# Mutating a nanobody against a molybdopterin synthase sulfur carrier subunit

The target is the molybdopterin synthase sulfur carrier subunit from a Euryarchaeota archaeon.

Target sequence: MANYVGCRGTFNCGKPPVLIVASIGEGSFPIRVNGRLAEEFGVSRLSLTVRTPATILDVLDALGTEYPESISTIGEAIPFVSGRHKNATEKLQSGQEITLLMPAAGG

Starting nanobody, numbered sequentially along the chain: EVQLVESGGGLVQAGESLRLSCAASGSTDSLVTTGWYRQPPGKQREGVAAITRKGTTGYAESVKGRFAISKANAKNTVYLQMNSLRPEDTAVYYCKVNLIFGGYWGQGTQVTVSS

The two are predicted to dock like this:
């Protein structure tokens, strides 16, 4: 993403160029859960607000803060973002749905 | 990619304390949680305590107030302080690290509490 600095003697003083900046603030992420995690949470869907920009790890941290009794179950879940795996460092886009799937027992 | 070394188990009398350690080596970039589990003789493995990468902790009801999980990030080590031990705490204790897409178990350390 490119940083923009407005009219500081640049050639674009009449119209600034499009500036793409990582959003800093809070974002709300829909979360779907199944299996033992849904049982422990008492819901199969929830929404979680976290500081952005955020990775999947940041969302899982916030979820553990909200449900400390379920920390180990959260750790066993397999996260998917918009139907795909995300690596640990990828930034989430605002409002992306996160699905946490419990693996089958014993395999 | 992650190896876990548990230590600190042993034989103690009821009421005494032990401190277990779980040292992790290898890649922990995608760490979600570290936890302790135990398997009592003839029973299924059960969760004991867990800690998130930011230090939030959770405990099984049977150990609340007696056990404390903590970590030393500089050493990649998680500890389980076990106080006021009881014979029913006798078990093999396992460390588990959960990454985003996989879990790794230690080999276990025996804790035996005699009355």
């Amino acid at each position: 993403m490119a940083n923009y600095v407005g009219c500081r003697g640049t050639f674009n003083c009449g119209k600034p160029p499009v500036l793409i900046v990582a959003s800093i603030g809070e974002g709300s992420f829909p979360i779907r859960v199944n299996g033992r995690l849904a049982e422990e949470f008492g819901v199969s869907r929830l929404s979680l607000t976290v500081r952005t920009p955020a990775t999947i790890l940041d969302v899982l941290d916030a979820l553990g803060t909200e449900y400390p009794e379920s920390i180990s179950t959260i750790g066993e879940a397999i996260p998917f973002v918009s139907g795909r795996h995300k690596n640990a460092t990828e930034k989430l886009q605002s409002g992306q749905e996160i699905t946490l799937l419990m693996p089958a027992a014993g395999g | 990619e992650v190896q876990l070394v548990e230590s600190g188990g042993g034989l103690v009398q009821a009421g005494e304390s032990l401190r277990l350690s779980c040292a992790a080596s290898g890649s922990t970039d995608s760490l979600v949680t570290t936890g302790w589990y135990r398997q009592p003789p003839g029973k299924q493995r059960e969760g004991v305590a867990a800690i998130t990468r930011k230090g939030t902790t959770g405990y099984a009801e049977s150990v609340k107030g007696r056990f404390a999980i903590s970590k030393a990030n500089a050493k990649n080590t998680v500890y389980l302080q076990m106080n006021s031990l009881r014979p029913e705490d006798t078990a093999v204790y396992y460390c588990k690290v959960n990454l985003i897409f996989g879990g790794y178990w230690g080999q276990g350390t025996q804790v035996t509490v005699s009355s």

All structures and effects on binding described here are computed predictions, and none has been confirmed by experiment.

## Threonine 56 to histidine

The nanobody's Thr56, in CDR2, rests against target Ile71. With histidine in its place, predicted affinity decreases, and the starting sequence remains the parent. His56 leaves Ile71 to hydrogen-bond with target Thr65, while the nanobody's Phe101 loses target Pro79. The larger ring may disturb how the nanobody sits, though the contacts alone do not settle the cause.

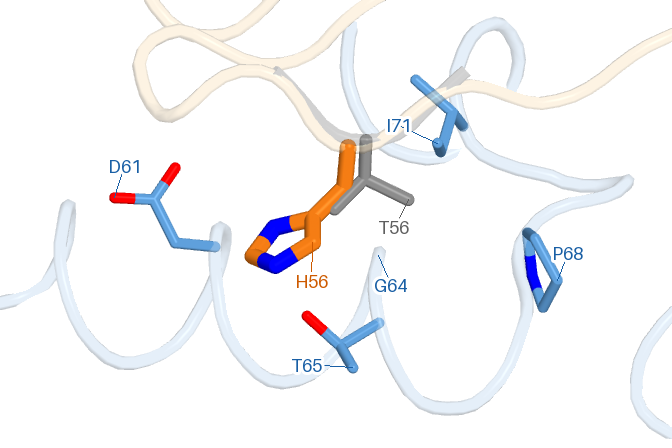
Threonine 56 to histidine near target Thr65 and Ile71, with the old side chain gray, the new one orange and target residues blue. In every panel, a dashed line is a polar contact in that particular model; the text follows the consensus of the predictions, so the two can differ.

## Threonine 33 to alanine

Thr33, in CDR1, lies against target Ile71 and Gly75. Owing to this mutation, the modelled complex strengthens, and the variant becomes the parent sequence. Ala33 only grazes Ile71, and the nanobody's Phe101 lets go of target Lys86. Since the gain comes with less contact, I suspect a branched, polar side chain is an awkward fit against this helical surface.

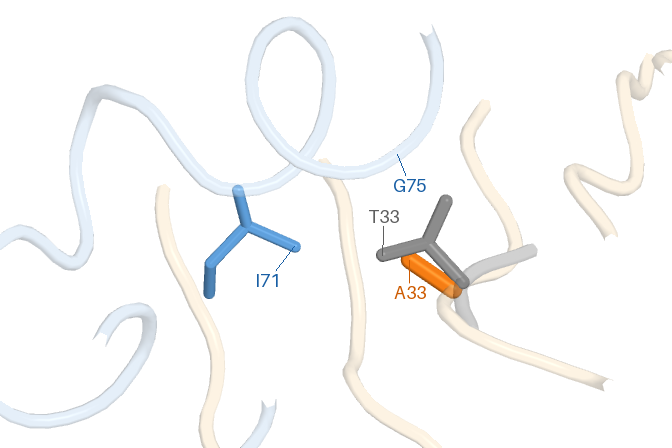
Threonine 33 to alanine, with target Ile71 and Gly75.

## Lysine 54 to arginine

Lys54, in CDR2, leans on target Asp61. Next to the parent sequence, the arginine variant is predicted to bind about equally well, so lysine stays. Arg54 forms salt bridges with target Asp58 and Asp61, and the nanobody's Tyr37 gains a hydrogen bond to target Ser72. The neighbouring Arg53 already pairs with both aspartates, which may leave little to gain.

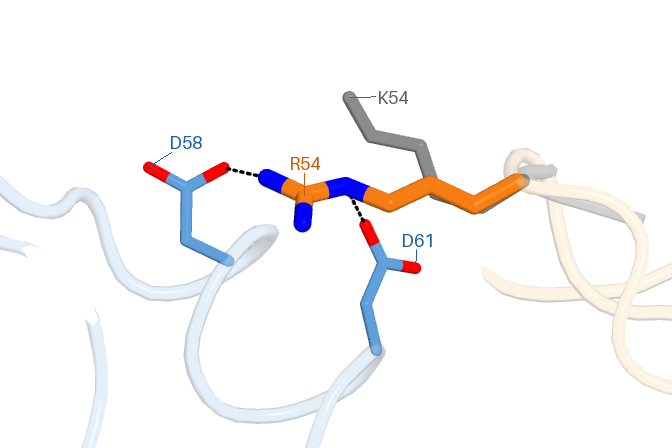
Lysine 54 to arginine, with target Asp58 and Asp61.

## Serine 30 to tryptophan, arginine 53 to leucine, threonine 56 to aspartate, phenylalanine 101 to serine

Ser30, in CDR1, brushes target Leu57 and Ala88. Arg53 lies against Leu57 and pairs with Asp58 and Asp61, Thr56 meets Ile71, and Phe101, in CDR3, meets His85. The predicted consequence of this set is much worse binding, and it is dropped. The variant cannot be placed reliably on the target. Removing a positive charge and adding a negative one near the aspartates is a plausible cause, but no mutation is isolated.

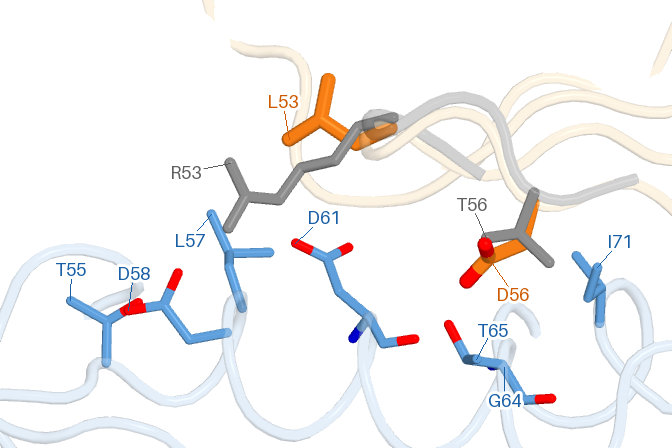
Arginine 53 to leucine and threonine 56 to aspartate, laid onto the parent's pose near target Asp58, Asp61 and Ile71.

## Alanine 33 to asparagine, lysine 54 to arginine, asparagine 98 to phenylalanine, phenylalanine 101 to glycine

Ala33 skims target Ile71, Lys54 meets Asp61, and in CDR3 Asn98 touches Gly75 and Phe101 touches His85. What these mutations do to predicted binding is weaken it severely, so the parent stands. No dependable binding mode emerges. Arg54 was harmless alone, so suspicion falls on the others, perhaps on the return of polar bulk at position 33.

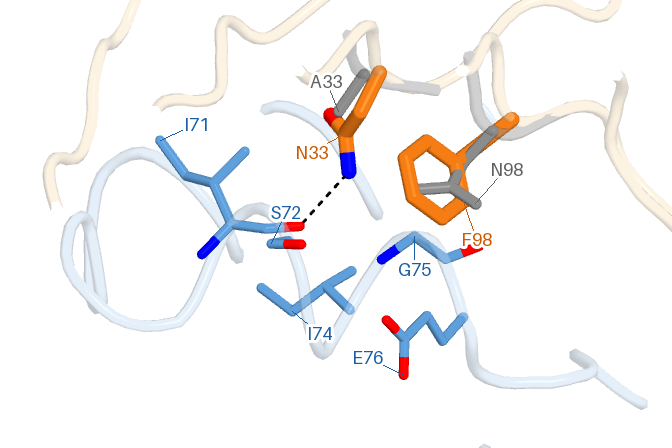
Asparagine 98 to phenylalanine and alanine 33 to asparagine, with target Ile71, Gly75 and Glu76.

## Serine 30 to tyrosine, arginine 53 to phenylalanine, lysine 54 to arginine, asparagine 98 to tyrosine

Ser30 sits at the fringe by target Leu57 and Ala88, Arg53 bridges Asp58 and Asp61, Lys54 rests on Asp61, and Asn98 lies over Gly75. Predicted affinity is diminished relative to the parent sequence, which is kept.

Tyr30 reaches target Ala88 and Thr89, and Tyr98 covers Ser72, Gly75 and Glu76, hydrogen-bonding to the last. Phe53, however, hardly reaches Asp61. Although Arg54 picks up Asp58, losing Arg53's salt bridges and its contact with Leu57 may outweigh the additions.

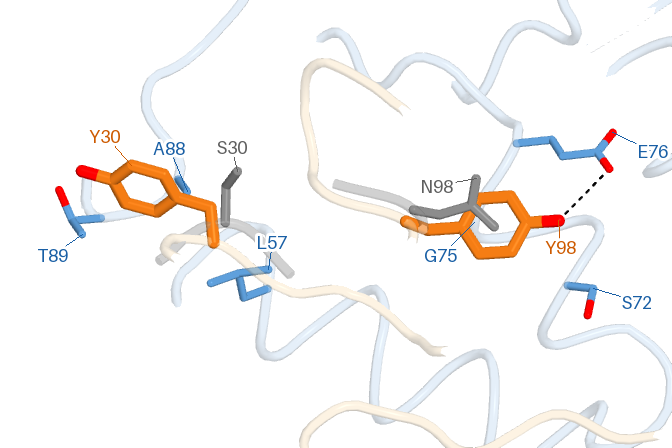
Asparagine 98 to tyrosine and serine 30 to tyrosine, with target Ser72, Gly75, Glu76, Ala88 and Thr89.

## Serine 30 to arginine, threonine 52 to isoleucine, asparagine 98 to tyrosine, phenylalanine 101 to serine

Ser30 lightly touches target Leu57 and Ala88, Thr52 in CDR2 rests on Ile71, Asn98 on Gly75 and Phe101 on His85. With these mutations, affinity is expected to increase, and all four pass into the new parent sequence.

Arg30 settles against target Ala88, Ile52 spans Gly64 and Ile71, Tyr98 covers Ser72, Gly75 and Glu76, and Ser101 makes no lasting contact. The nanobody's Lys54 gains a backbone hydrogen bond with Asp61, and its Thr56 moves from Ile71 to Thr65. Meanwhile its Val32 loses Gly75, and its Tyr37 loses a hydrogen bond to Glu76. Better coverage of the helices could explain the gain, but this variant cannot apportion credit.

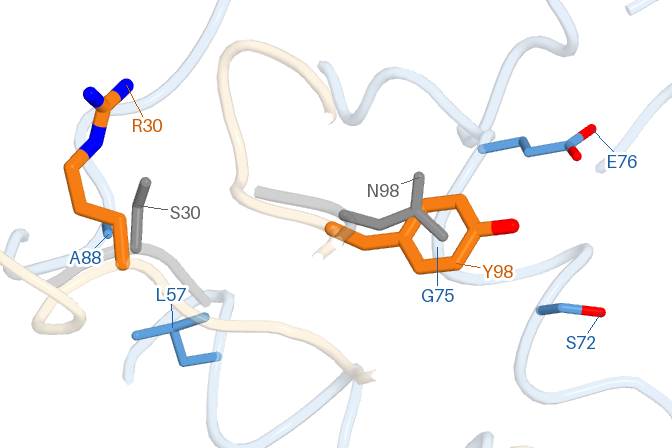
Asparagine 98 to tyrosine and serine 30 to arginine, with target Ser72, Gly75, Glu76 and Ala88.

## Aspartate 29 to glutamate, leucine 31 to phenylalanine, arginine 53 to glutamate, lysine 96 to glutamate

Asp29 and Leu31, in CDR1, graze target Leu57. Arg53 holds Asp58 and Asp61, and Lys96, in CDR3, is now only marginally in touch with Glu76. Owing to this combination, the predicted complex weakens drastically, and the parent is retained. The variant finds no convincing position. Both charge reversals put carboxylates opposite target carboxylates, making repulsion a likely contributor.

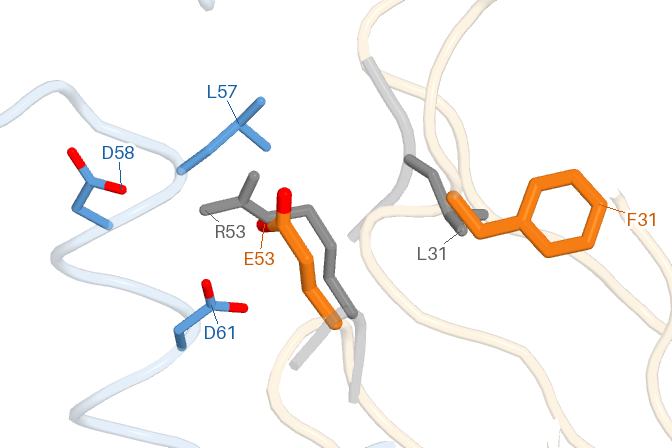
Arginine 53 to glutamate and leucine 31 to phenylalanine, laid onto the parent's pose beside target Leu57, Asp58 and Asp61.

## Arginine 30 to isoleucine, isoleucine 52 to threonine, tyrosine 98 to phenylalanine, glycine 102 to valine

Arg30 contacts target Ala88, Ile52 contacts Gly64 and Ile71, and Tyr98 lies across Ser72, Gly75 and Glu76. Gly102, in CDR3, has no consistent partner. Next to the parent sequence, this variant is predicted to bind far worse and is set aside.

Ile30 and Phe98 keep their predecessors' partners, and Val102 finds none. Thr52 gives up Gly64, however, and the backbone hydrogen bond between Lys54 and target Asp61 disappears, which points tentatively to position 52.

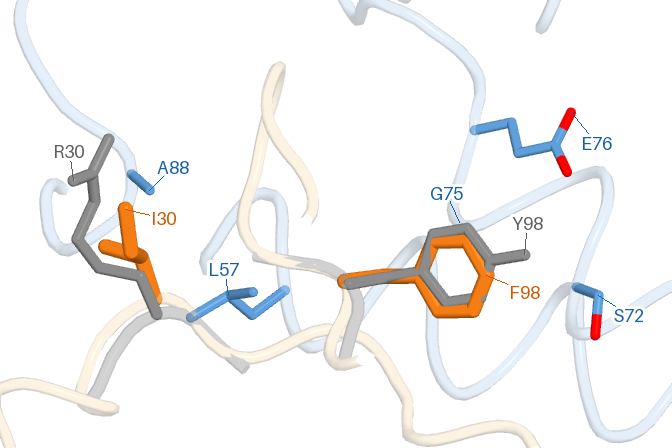
Tyrosine 98 to phenylalanine and arginine 30 to isoleucine, with target Ser72, Gly75, Glu76 and Ala88.

## Alanine 50 to valine, arginine 53 to tyrosine, lysine 54 to asparagine, tyrosine 98 to tryptophan

In CDR2, Ala50 sits against target Ile71, while Arg53 and Lys54 engage the Asp58 and Asp61 patch. Tyr98 covers Ser72, Gly75 and Glu76. The consequence here is a steep fall in predicted binding, so the parent is unchanged. The modelled arrangement is too uncertain to read. Losing both positive charges opposite the aspartates may be responsible, as may the added bulk at positions 50 and 98.

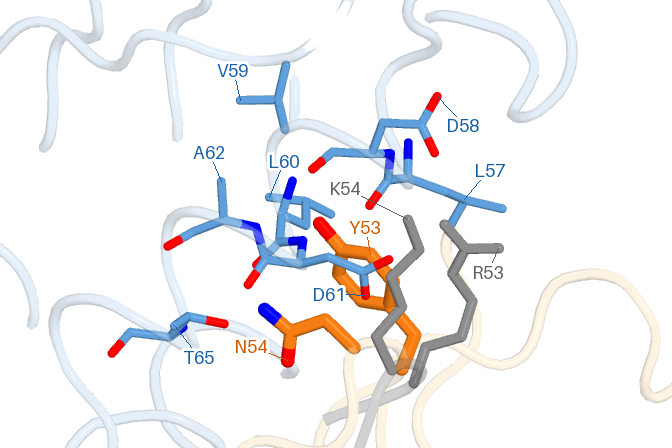
Arginine 53 to tyrosine and lysine 54 to asparagine, laid onto the parent's pose near target Leu57, Asp58 and Asp61.

## Isoleucine 52 to threonine

Ile52 spans target Gly64 and Ile71. What this lone reversion does to predicted binding is weaken it sharply, so isoleucine stays. Thr52 keeps Ile71 but falls short of Gly64, and again the backbone hydrogen bond between Lys54 and target Asp61 goes.

This isolates Ile52 as important in the current parent. Glycine leaves a hollow on a helix, and the longer nonpolar side chain probably fills it, steadying CDR2 against Asp61.

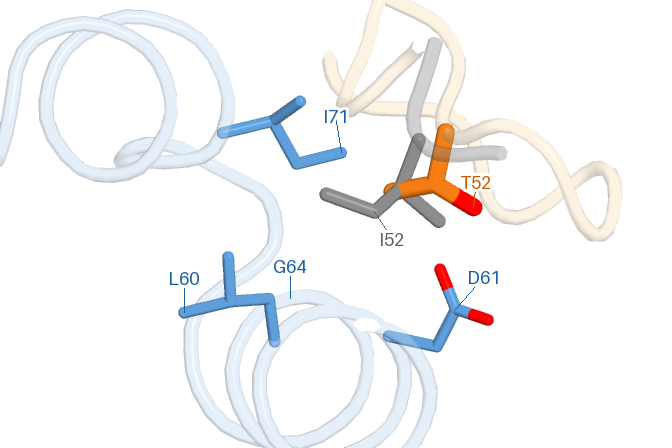
Isoleucine 52 to threonine, with target Asp61, Gly64 and Ile71.

## Glycine 58 to phenylalanine

Gly58, in CDR2, passes close to target Pro68 and Ile71. Predicted affinity is greatly diminished against the parent sequence, which keeps its glycine. No trustworthy complex is obtained. There may be no room for a ring here, or the nanobody's backbone may need glycine's conformational freedom.

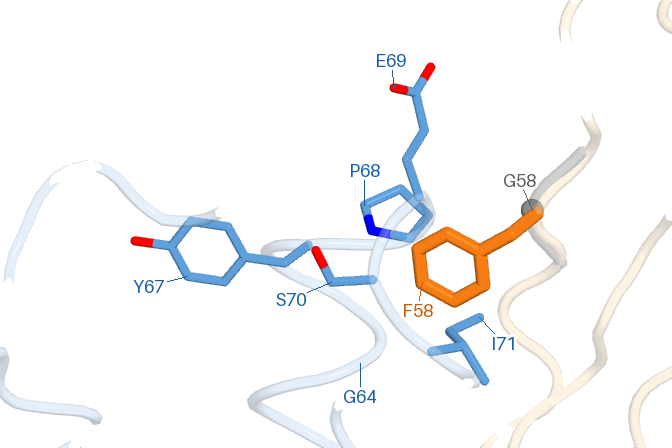
Glycine 58 to phenylalanine, laid onto the parent's pose near target Pro68, Glu69 and Ile71.

## Alanine 33 to phenylalanine

Ala33 makes only glancing contact with target Ile71. With phenylalanine there, affinity is expected to drop steeply, and alanine is kept.

Phe33 does contact target Ile71 and Gly75, but the nanobody shifts. Its Val32 gains Leu57 and its Tyr37 gains Ser72, while Arg30 loses Ala88 and the hydrogen bonds from Lys54 to Asp61 and Thr56 to Thr65 break. The ring seems to act as a wedge, consistent with alanine's advantage over threonine.

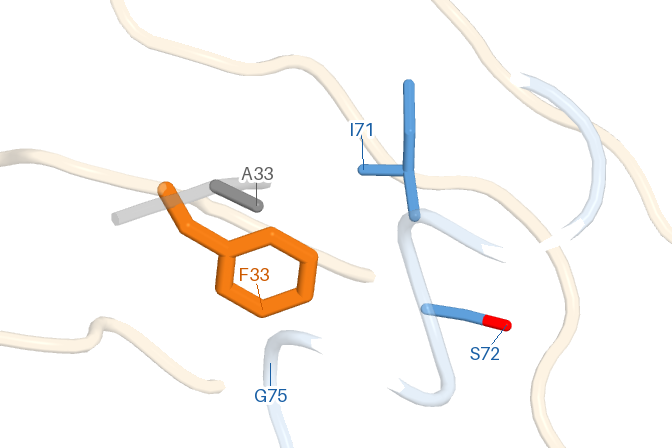
Alanine 33 to phenylalanine, with target Ile71, Ser72 and Gly75.

## Alanine 33 to glutamine, threonine 56 to valine, glycine 58 to arginine, isoleucine 100 to valine

Ala33 and Gly58 both skim target Ile71, and Thr56 hydrogen-bonds to Thr65. Ile100, in CDR3, nestles among Leu57, Pro79 and Ala88. Owing to these mutations, the modelled complex is much weaker, and none is kept. Its geometry is unreliable. Crowding at positions 33 and 58 would fit the phenylalanine variants, though valine also removes the hydroxyl at 56 and shortens the side chain at 100.

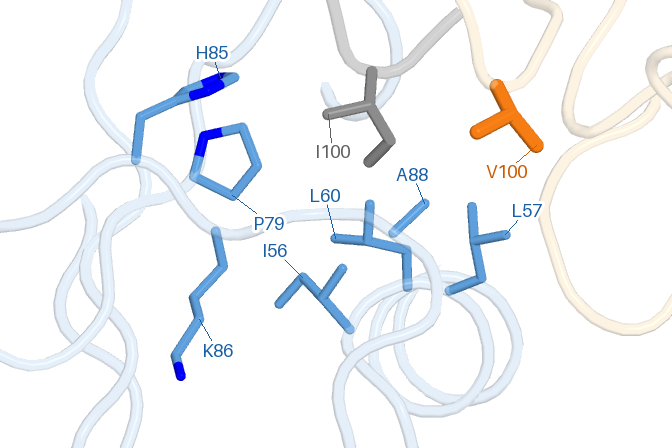
Isoleucine 100 to valine, laid onto the parent's pose among target Leu57, Pro79 and Ala88.

## Tyrosine 98 to histidine

Tyr98 lies along target Ser72, Gly75 and Glu76. Next to the parent sequence, the histidine variant is predicted to bind about as well, and tyrosine is carried on. His98 keeps Gly75 and Glu76 but lets go of Ser72. A flat ring over the glycine may be enough, with the extra reach adding little.

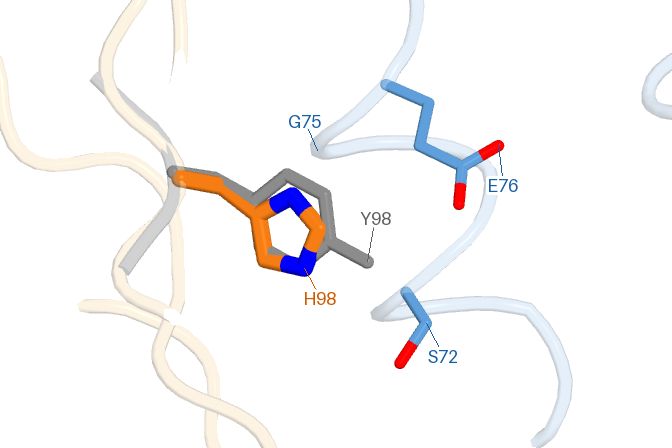
Tyrosine 98 to histidine, with target Ser72, Gly75 and Glu76.

## Isoleucine 51 to alanine, threonine 56 to lysine, threonine 57 to asparagine, glycine 58 to aspartate

All four lie in CDR2. Ile51 brushes target Ile71, Thr56 hydrogen-bonds to Thr65, and Thr57 and Gly58 lightly touch Pro68 and Ile71. The predicted consequence is far poorer binding, and the parent stands. No binding mode is well defined. Ile51 typically supports a nanobody's core, so trimming it may loosen CDR2, and Asp58 of the variant could be repelled by target Glu69.

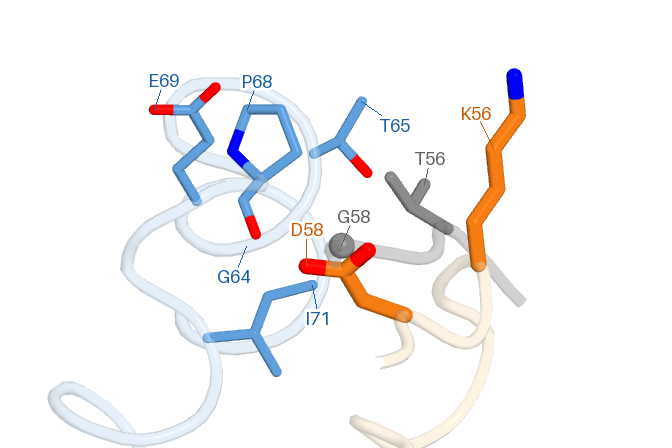
Glycine 58 to aspartate and threonine 56 to lysine, with target Thr65, Pro68, Glu69 and Ile71.

## Isoleucine 52 to threonine, arginine 53 to alanine, tyrosine 98 to threonine, isoleucine 100 to alanine

Ile52 meets target Gly64 and Ile71, Arg53 the aspartate pair, Tyr98 the surface around Gly75, and Ile100 the patch of Leu57, Pro79 and Ala88. What this set does to predicted binding is weaken it greatly, and it is discarded. The nanobody has no clear placement. Thr52 alone was already very costly, so little can be concluded about the other three truncations.

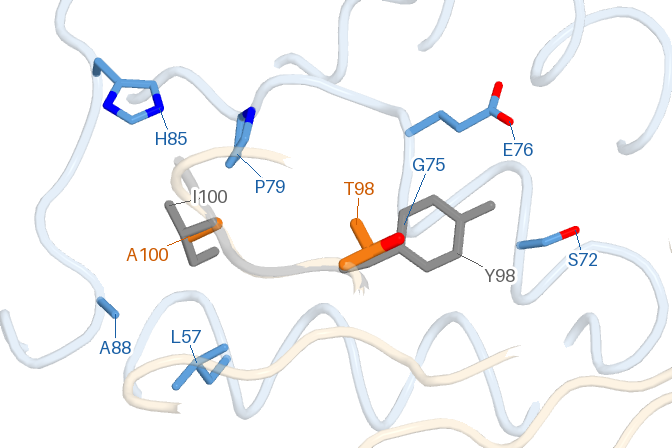
Isoleucine 100 to alanine and tyrosine 98 to threonine, laid onto the parent's pose near target Leu57, Gly75, Pro79 and Ala88.

## Valine 32 to aspartate

Val32, in CDR1, rests against target Leu60. Predicted affinity falls far below that of the parent sequence, so valine remains. The complex can no longer be modelled with assurance. A carboxylate pressed against leucine would shed its water without gaining a partner, which probably explains the loss.

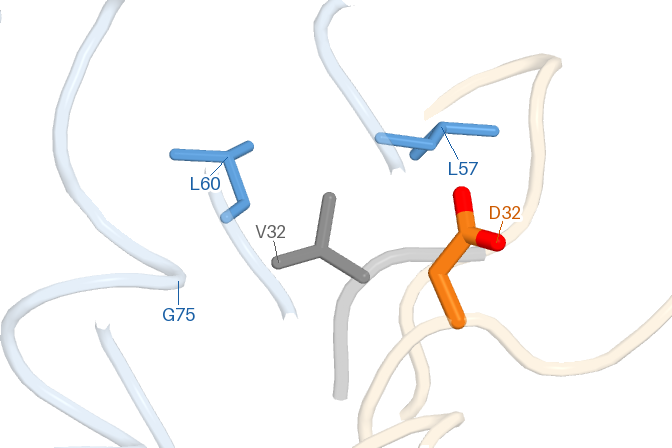
Valine 32 to aspartate, laid onto the parent's pose near target Leu57, Leu60 and Gly75.

## Leucine 31 to methionine, valine 32 to tyrosine, tyrosine 98 to histidine, isoleucine 100 to leucine

Leu31 grazes target Leu57, Val32 touches Leu60, Tyr98 spans Ser72, Gly75 and Glu76, and Ile100 meets Leu57, Pro79 and Ala88. With these mutations, affinity is expected to decrease markedly, and the parent is kept.

Met31 remains peripheral, Tyr32 additionally reaches target Ile71, Ile74 and Gly75, and Leu100 adds target Ile56. Yet His98 retains only Gly75, and Lys54 loses its backbone hydrogen bond with Asp61. Histidine was tolerated alone, so I suspect crowding by Tyr32, though it is not isolated.

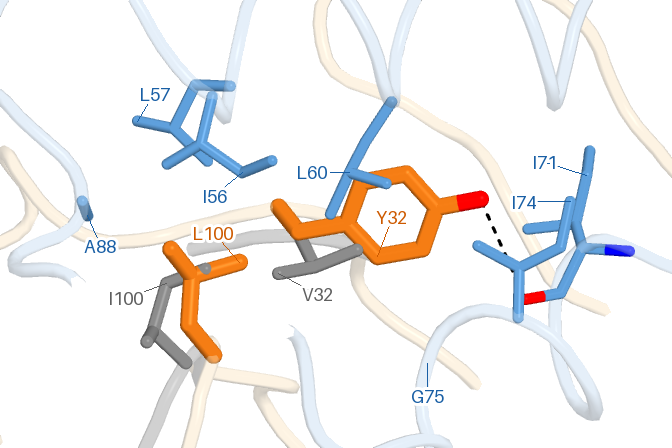
Isoleucine 100 to leucine and valine 32 to tyrosine, with target Ile56, Leu57, Leu60, Ile71 and Gly75.

## The resulting nanobody

The best design overall carries serine 30 to arginine, threonine 33 to alanine, threonine 52 to isoleucine, asparagine 98 to tyrosine and phenylalanine 101 to serine. It is predicted to bind far better than the starting nanobody, through a confidently modelled interface.

Final sequence: EVQLVESGGGLVQAGESLRLSCAASGSTDRLVATGWYRQPPGKQREGVAAIIRKGTTGYAESVKGRFAISKANAKNTVYLQMNSLRPEDTAVYYCKVYLISGGYWGQGTQVTVSS

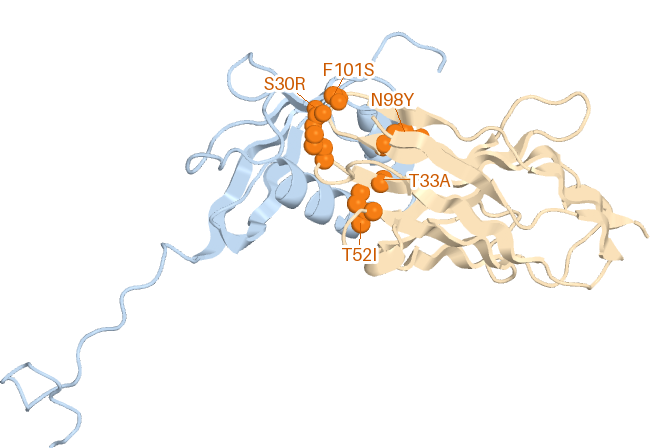
The whole final complex, with the target pale blue, the nanobody pale orange and side chains that differ from the start as orange spheres.

## What this target wants from a binder

The predictions favor a close nonpolar fit against the target's helices. The clearest evidence, from single mutations, is for isoleucine at binder position 52 against target Gly64 and Ile71, valine at 32 against Leu60, and small residues beside Ile71, namely alanine at 33 and glycine at 58. At 56, threonine is preferred to histidine and ends up hydrogen-bonding to target Thr65. At 98, tyrosine or histidine serves over target Gly75 and Glu76.

They also favor positive charge facing target Asp58 and Asp61, with arginine at binder position 53 and lysine or arginine at 54. Every variant lacking Arg53 is predicted to bind worse, though each has other mutations too. The same caution applies to the binder's Ile100, which sits among target Leu57, Pro79 and Ala88. The separate contributions of its Arg30 and Ser101 are unknown, as is that of the framework, where Lys64 pairs with target Glu69 and Glu61 lies close to that same negative charge.

The predictions disfavor bulk at binder positions 33 and 58, a charge at 32, threonine at 52 and, less directly, acidic residues opposite the target's carboxylates. Extra contacts are no guarantee of better predicted binding, particularly when they come at the expense of CDR2's hold on target Asp61.